# Reading an Interface: A Minibinder on a DUF6882 Domain

## The surface being covered

The target is a DUF6882 domain-containing protein from Streptomycetaceae. The surface the binder covers is broad and mixed. Strand edges offer free backbone for pairing, helices show greasy and aromatic side chains, and charged residues are scattered between them. A binder here has to be oily in some places and polar or charged in others.

Both the structures and the verdicts below are computed, not measured: a structure prediction model scored each interface, and every effect on binding is read from that score. Whether any of these designs binds in reality is unknown.

Target sequence: MELRVAVLGTYDMDERSWMWGWANPGLRGTEVVALTGAIERYGRSHGIAELTEEALDLSGFADPRHAAEMLAFAGMGVAEAPGYFSQQAGPGTQVYFLPDDPQVPHPALDAIALPRTLVTGAGLIGRSARHAVTGYFDHHGVPRREEGDRITAELPGGSAAEIDFDAEGRIGAVRLTAAP

Starting binder sequence: SKFPFEFDNDNDNDFGLFDDLDDFDDEETKIEVFYDEEKGQLTAKVRGSLKKITGGKDFARALILDVPDKDRSLRQ

Predicted complex (target, then binder):
Amino acid sequence: MELRVAVLGTYDMDERSWMWGWANPGLRGTEVVALTGAIERYGRSHGIAELTEEALDLSGFADPRHAAEMLAFAGMGVAEAPGYFSQQAGPGTQVYFLPDDPQVPHPALDAIALPRTLVTGAGLIGRSARHAVTGYFDHHGVPRREEGDRITAELPGGSAAEIDFDAEGRIGAVRLTAAP
Amino acid sequence: SKFPFEFDNDNDNDFGLFDDLDDFDDEETKIEVFYDEEKGQLTAKVRGSLKKITGGKDFARALILDVPDKDRSLRQ
Repeated sequence: MELRVAVLGTYDMDERSWMWGWANPGLRGTEVVALTGAIERYGRSHGIAELTEEALDLSGFADPRHAAEMLAFAGMGVAEAPGYFSQQAGPGTQVYFLPDDPQVPHPALDAIALPRTLVTGAGLIGRSARHAVTGYFDHHGVPRREEGDRITAELPGGSAAEIDFDAEGRIGAVRLTAAP
Repeated sequence: SKFPFEFDNDNDNDFGLFDDLDDFDDEETKIEVFYDEEKGQLTAKVRGSLKKITGGKDFARALILDVPDKDRSLRQ
């Protein structure tokens, strides 16, 4: 299938730097990066400097490529795109893309993938895993309740999820139970 | 107009965060990116599943849209 995409940004492997699509000198003002304008506007409205800087030096991070992935993830979220991917362009540039086409639906909660999704997603933030799990269920409109170190959620289709947190507040177990 | 990138469509695509969620049911997903001069738009030709592009990515929207502003920084 063929779908329209936008350039979200670029990671320069030599400089270890990120450039937003809206700031790219070869692309700014074109339709190819128009979607990324929302990222700059959101950053200005909310005082988030990383979203308004034309380029970011990532060489100070232990893993600059991972920092670029986190910027792509955040930019995708702000732009309300359903996903992202990237591909190398020339020697040492990674170009990040957003689907910008109605053929690509926003993902629904996937019960089969849920354990990996929660564990991976909770690992991305520097705050509590409990907050990440509750935010995810709330985003999808999934009824949930908390009892001590356990969250129980009623998934679409009638099955249930139980998430147990350990003494350090990390996810210790995720269990799925079928509907009766 | 002349598009400034020369994409290496022979290399593997990188699907980033959450790329391991769908390793049992996916055919190999391949994306070729090119500028479509007739439509004046950047285009991706996708073979395989879109799940590699979208899988788990809804977590970003959950964290950004449903969490207080002070909790939205993903770079810390």

The binder has 76 residues: a long opening loop, two strands, then three helices. Its loop runs past target residues such as Leu27, Gln87, Phe85 and Arg116. Its second strand pairs with the target's first strand, around Met1 to Val5. Its helices lie against Phe73, Tyr84, Leu118 and Tyr136.

Each candidate below carries one substitution, written old residue, position, new residue, and is compared with the parent, the best design so far. A candidate replaces the parent only if it is predicted to do better.

## The second strand and the middle helix

What happens when a strand valine gains one carbon, in V46I? Computed binding goes down, and the parent stays. Binder Val46 sits on the second strand, where its backbone pairs with target Met1 and its side chain rests on target Leu3. Isoleucine keeps both contacts, so the contacts do not explain the drop.

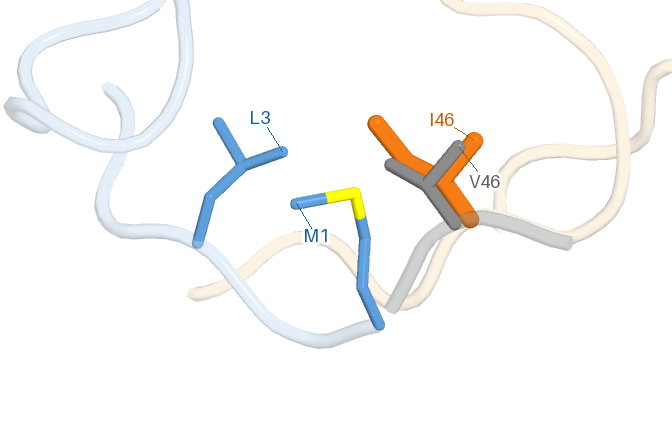
Close-up of V46I, with the old side chain in gray, the new one in orange, and target residues Met1 and Leu3 in blue. Dashes in these pictures mark polar contacts in a single prediction; the discussion ignores those that don't recur across predictions.

Can an oily, flexible side chain replace a charged one in the middle helix, as in K57M? The candidate underperforms in silico and is set aside. Lys57 lies along target Met76, Gly83 and Tyr84. Methionine stays on Met76 but leaves the other two, reaching instead toward residues including Pro82, Pro107 and His139. Elsewhere, binder Phe15 lets go of target Phe85. The new contacts look generous, so they do not account for the result; the lost positive charge may matter.

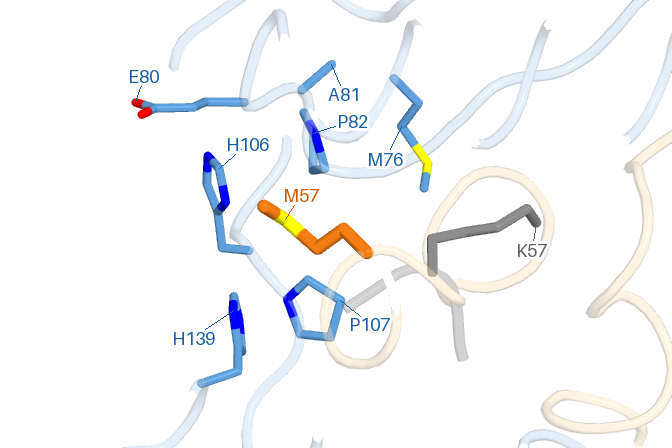
Close-up of K57M, with target residues Met76, Glu80, Ala81, Pro82, His106, Pro107 and His139 drawn.

Two positions along the same helix, what if an aromatic ring becomes an acid, in F59E? This one is predicted to weaken binding, so the parent is unchanged. Phe59 is buried against target Thr117, Leu118, Gly121, Ala132 and Tyr136. Glutamate keeps Thr117 and Gly121 and adds Thr120, but loses Leu118, Ala132 and Tyr136. The likely reason is that a negative charge is a poor match for such a greasy spot.

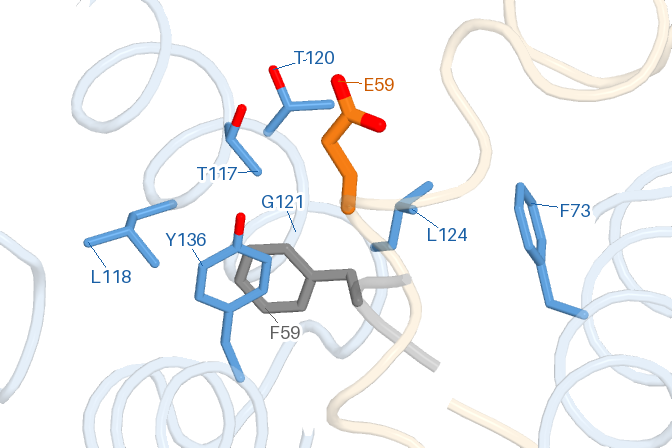
Close-up of F59E, with target residues Phe73, Thr117, Leu118, Thr120, Gly121, Leu124 and Tyr136 drawn.

## The strand pairing and the loop beside Arg116

Back on the second strand, what does trimming a leucine do, in L42V? Computed binding goes up, and this candidate becomes the new parent. Leu42 pairs through its backbone with target Val5 and packs on Val5, Val32 and Phe97. Valine keeps the pairing and the two valines but gives up Phe97. Away from the site, the side chain of binder Asn11 gains a hydrogen bond to the backbone of target Gln88. One possible reason is shape: valine branches next to the backbone, which generally suits a strand.

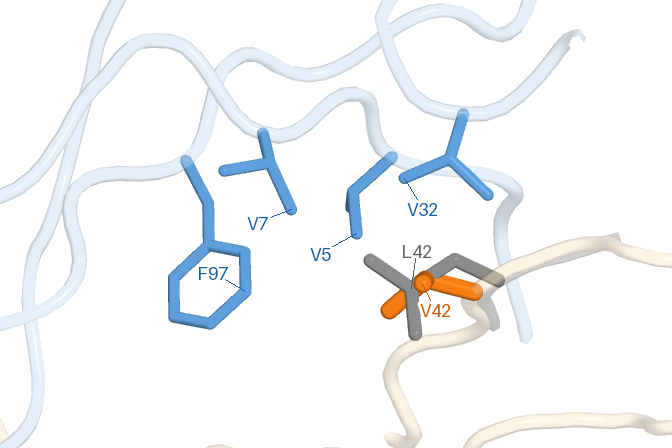
Close-up of L42V, with target residues Val5, Val7, Val32 and Phe97 drawn.

In the opening loop, can a leucine be swapped for a slimmer, more flexible methionine, in L21M? It is expected to be a weaker binder, and the parent holds. Leu21 packs on target Arg116. Methionine keeps that contact and adds Thr117, so nothing visible at the site explains the loss.

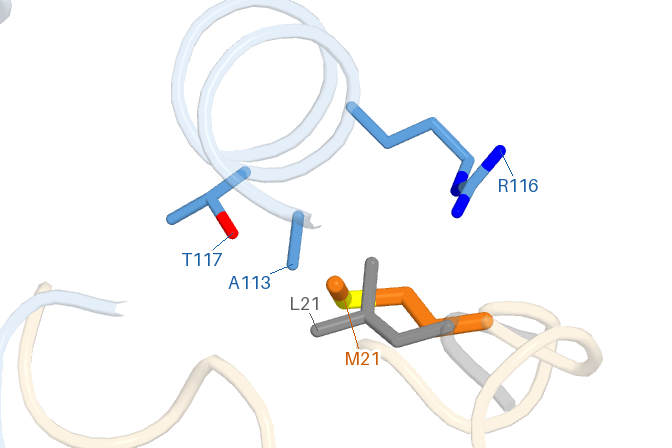
Close-up of L21M, with target residues Ala113, Arg116 and Thr117 drawn.

If valine sits at position 42, would a larger residue with the same branching serve, in V42I? Computed binding stays about level, and the parent keeps valine. Isoleucine retains the backbone pairing with target Val5 and the packing on Val5 and Val32, and it touches Phe97 again. Binder Lys45 and Arg61 also form salt bridges, with target Glu2 and Glu80. That none of this moves the prediction fits the idea that branching matters more here than reach.

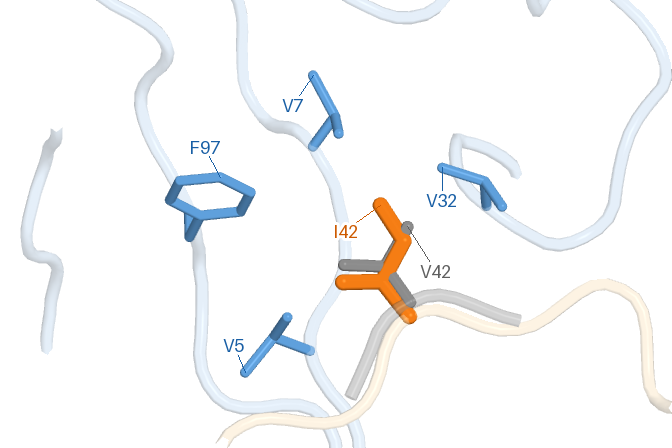
Close-up of V42I, with target residues Val5, Val7, Val32 and Phe97 drawn.

## The third helix and the end of the strand

What if a proline in the third helix gives way to leucine, in P68L? The candidate outperforms the parent in silico and takes its place. Pro68 has no steady contact with the target, whereas Leu68 packs on target Ile48. Nearby, binder Ser73 and the backbone of Leu74 gain hydrogen bonds to target Glu50. Some contacts made by Leu17, Arg61 and Ala62 are lost. A plausible reason is that an idle position now meets a greasy neighbor with a greasy side chain.

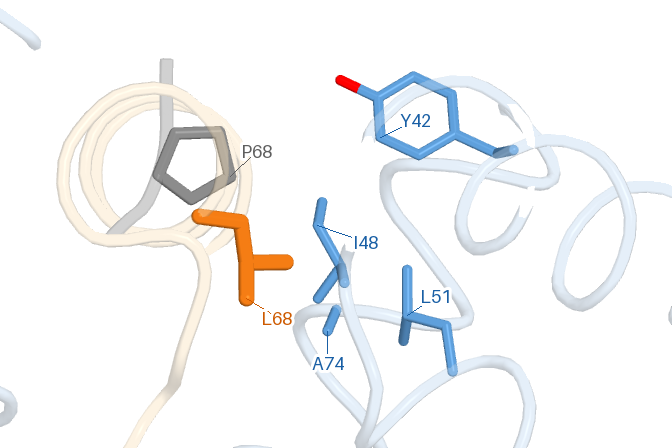
Close-up of P68L, with target residues Tyr42, Ile48, Leu51 and Ala74 drawn.

Does V46I read differently now that the parent carries Val42 and Leu68? It makes no clear difference to predicted binding, and the parent keeps Val46. As before, both side chains pack on target Leu3 and both backbones pair with Met1. Contacts shift among the helices, with Phe59 and Leu63 reaching target Phe73 while Leu63 leaves Ala132. The same substitution scored worse in the starting design, so its effect may depend on the surroundings, and the contacts do not say how.

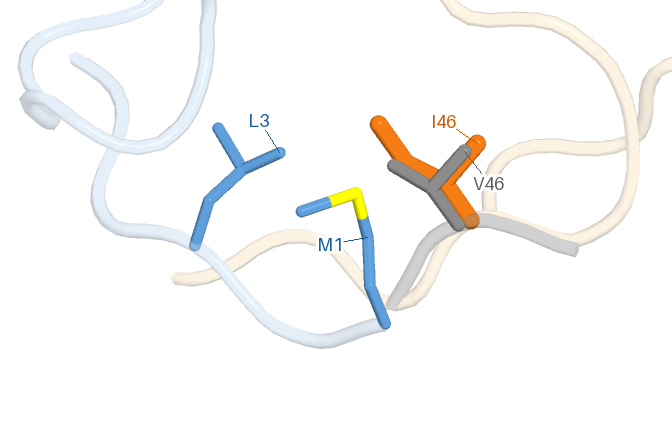
Close-up of V46I in the newer parent, with target residues Met1 and Leu3 drawn.

## The opening loop and the polar side of the middle helix

Does a loop aspartate need its charge, in D12N? Predicted strength is essentially unchanged, and the parent remains. Asp12 only grazes target Ser86 and Gln87, and asparagine has no steady contact at all. Binder Asp8 and Asn9 pick up hydrogen bonds to Gln87, while Arg61 and Leu63 each lose a packing contact. A side chain so lightly engaged probably has little to lose.

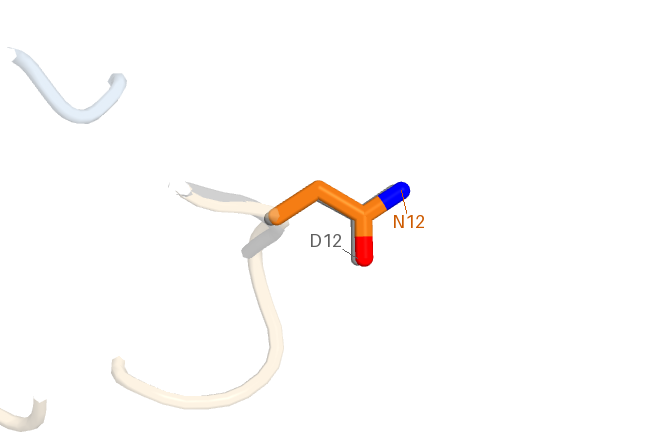
Close-up of D12N, where no target residue is close enough to be drawn.

In the middle helix, can a neutral glutamine stand in for an acid, in D58Q? Computed binding goes down, and the substitution is dropped. Asp58 packs on target Pro107, Tyr136 and His140 and hydrogen-bonds to both Tyr136 and His140. Glutamine still packs on Pro107 and Tyr136, but loses His140 and both hydrogen bonds. Those lost polar contacts are the likeliest cause, since glutamine is longer and uncharged.

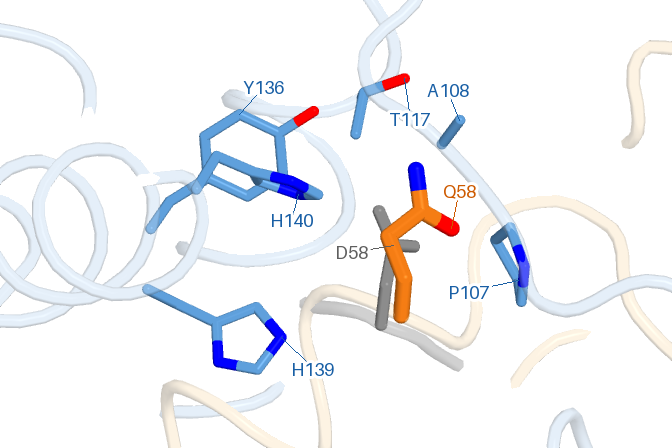
Close-up of D58Q, with target residues Pro107, Ala108, Thr117, Tyr136, His139 and His140 drawn.

Is one positive residue as good as another nearby, in R61K? The two designs come out about even in silico, so arginine stays in the parent. Arg61 packs on target Gly77 and hydrogen-bonds to His106. Lysine gives up both and packs on His139 instead, and binder Ser73 and Leu74 lose their hydrogen bonds to Glu50. Keeping the positive charge may be what offsets these losses.

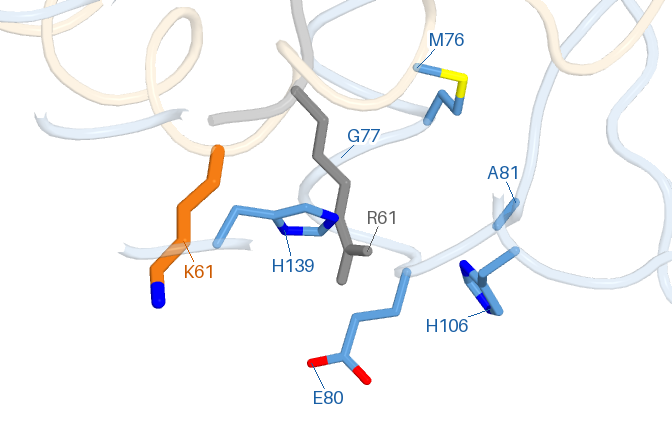
Close-up of R61K, with target residues Met76, Gly77, Glu80, Ala81, His106 and His139 drawn.

Could a large aromatic ring find something to hold at position 12, in D12Y? Computed binding neither rises nor falls to any clear degree, and the parent carries on. Tyrosine skims Ser86 and Gln87 on the target just as aspartate does. With asparagine also neutral here, the position seems to sit too far out for its side chain to count for much.

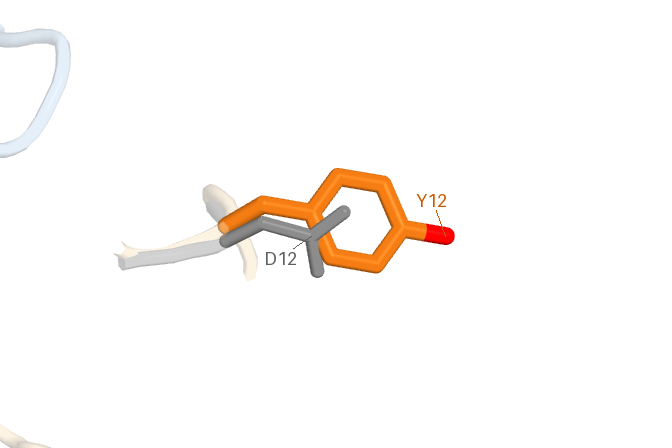
Close-up of D12Y, where no target residue is close enough to be drawn.

## The third helix and the loop again

What does a small polar residue do in the third helix, in L65T? The candidate is predicted to bind about as well as the parent, which is kept. Leu65 packs on target Gly77, and threonine has no steady contact. Binder Asp58 gains His139 and Ile64 gains Val78, while Leu17 loses Leu124. The leucine's contact with a bare glycine is probably worth little.

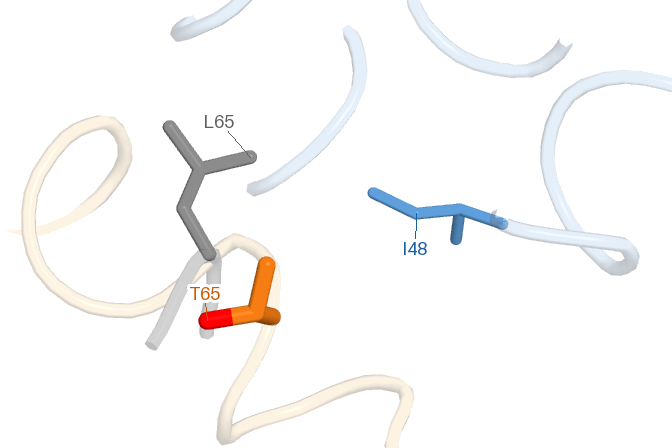
Close-up of L65T, with the old binder laid onto the new pose and target residue Ile48 drawn.

Near the start of the loop, can an acid become a phenylalanine, in E6F? Predicted binding barely moves, and the parent keeps its glutamate. Both side chains merely brush target Ala89 and Gly90. An aromatic ring probably helps only where it has a surface to cover, and here it finds none.

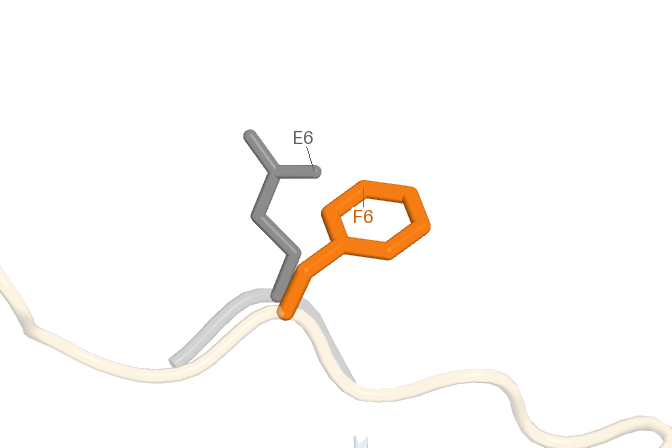
Close-up of E6F, where no target residue is close enough to be drawn.

What if the leucine facing target Arg116 becomes an arginine itself, in L21R? In silico the change is a wash, and leucine remains. Leu21 packs on Arg116 and its backbone hydrogen-bonds to it; Arg21 has no steady contact. Two positive charges would be expected to avoid each other, yet the prediction holds level. Since methionine scored worse while keeping the Arg116 contact, contacts alone do not explain this position.

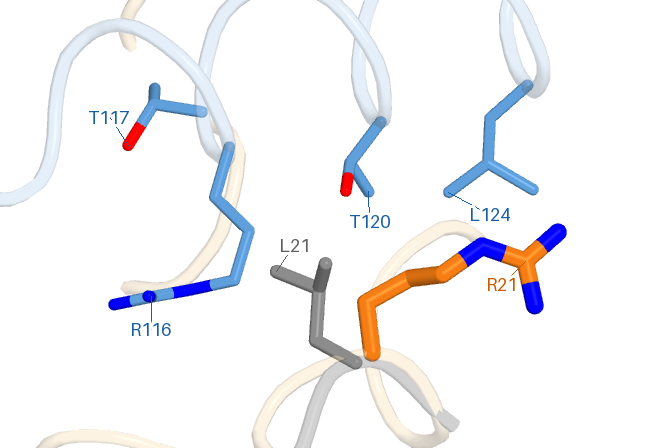
Close-up of L21R, with target residues Arg116, Thr117, Thr120 and Leu124 drawn.

Toward the end of the third helix, is a salt bridge worth trading for an aromatic ring, in D71Y? The candidate is predicted to strengthen binding by a large margin, and it becomes the parent. Asp71 forms a salt bridge with target Arg127. Tyrosine gives that up and packs on Glu50, Leu58, Phe61, Ala67, Met70 and Leu71. The probable reason is that a large aromatic side chain suits this mostly greasy pocket far better than a small charged one.

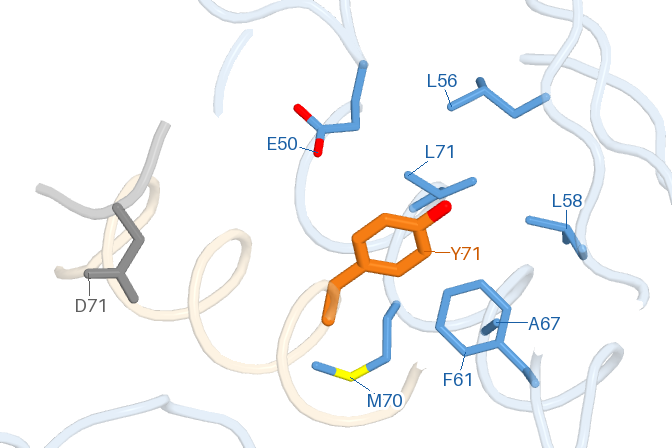
Close-up of D71Y, with the old binder laid onto the new pose and target residues Glu50, Leu56, Leu58, Phe61, Ala67, Met70 and Leu71 drawn.

In the loop, does an aromatic contact survive when the ring is replaced, in F15L? It is expected to be a weaker binder, and the parent stands. Phe15 packs on target Phe85; Leu15 only skims Phe85 and Tyr84. Binder Asn11 also loses its hydrogen bond to the backbone of Gln88, although Asp8 and Ile31 gain backbone bonds nearby. Leucine is smaller and has no ring, which likely leaves Phe85 poorly covered.

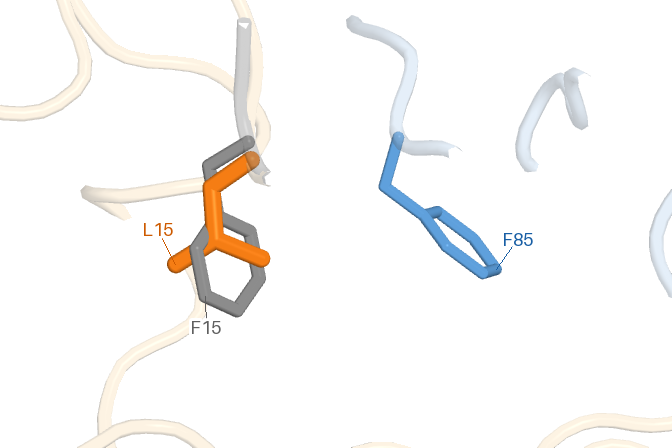
Close-up of F15L, with target residue Phe85 drawn.

## The assembled interface

The best design overall is the parent carrying L42V, P68L and D71Y. It is predicted to be a far stronger binder than the starting design, and its modelled interface is confident.

Final binder sequence: SKFPFEFDNDNDNDFGLFDDLDDFDDEETKIEVFYDEEKGQVTAKVRGSLKKITGGKDFARALILDVLDKYRSLRQ

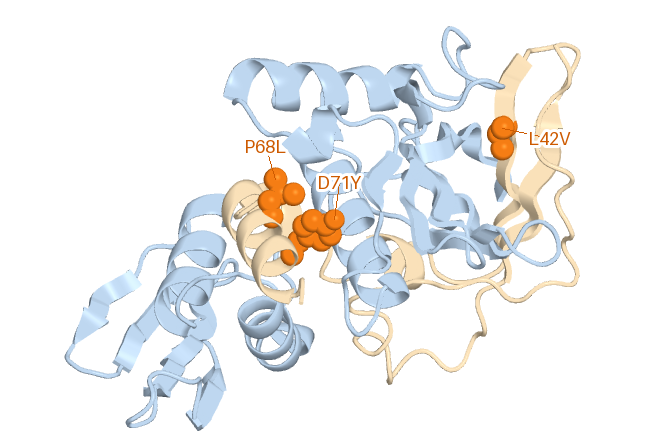
The whole final complex, with the target in pale blue, the binder in pale orange, and the side chains that differ from the start as orange spheres.

## What this target wants from a binder

The predictions favor filling the greasy pocket around target Leu58, Phe61, Met70 and Leu71 with a large aromatic side chain. Tyr71 does this, and brought the largest predicted gain. Beside it, a greasy residue at position 68 is favored over proline, as it can reach Ile48.

On the strand, position 42 favors a branched side chain against Val5 and Val32, with valine and isoleucine scoring alike and leucine lower. Position 46 already suits valine: isoleucine never helped, and its cost varied with the parent.

The middle helix needs different chemistry at each step. Phenylalanine is favored at 59, against Leu118 and Tyr136, and an acid there is best avoided. Aspartate is favored at 58, where it bonds with Tyr136 and His140. Lysine at 57 scored better than methionine, for reasons that remain unclear. Position 61 accepts arginine or lysine.

In the loop, Phe15 should keep its ring over Phe85. Position 21 is harder to read: arginine matched leucine, but methionine scored worse. Positions 6, 12 and 65 tolerated every change tried, so they offer room for other needs.

The broader lesson is to match each side chain to what lies opposite it. More contacts did not always mean a better prediction, and a salt bridge was worth giving up where a greasy pocket lay within reach.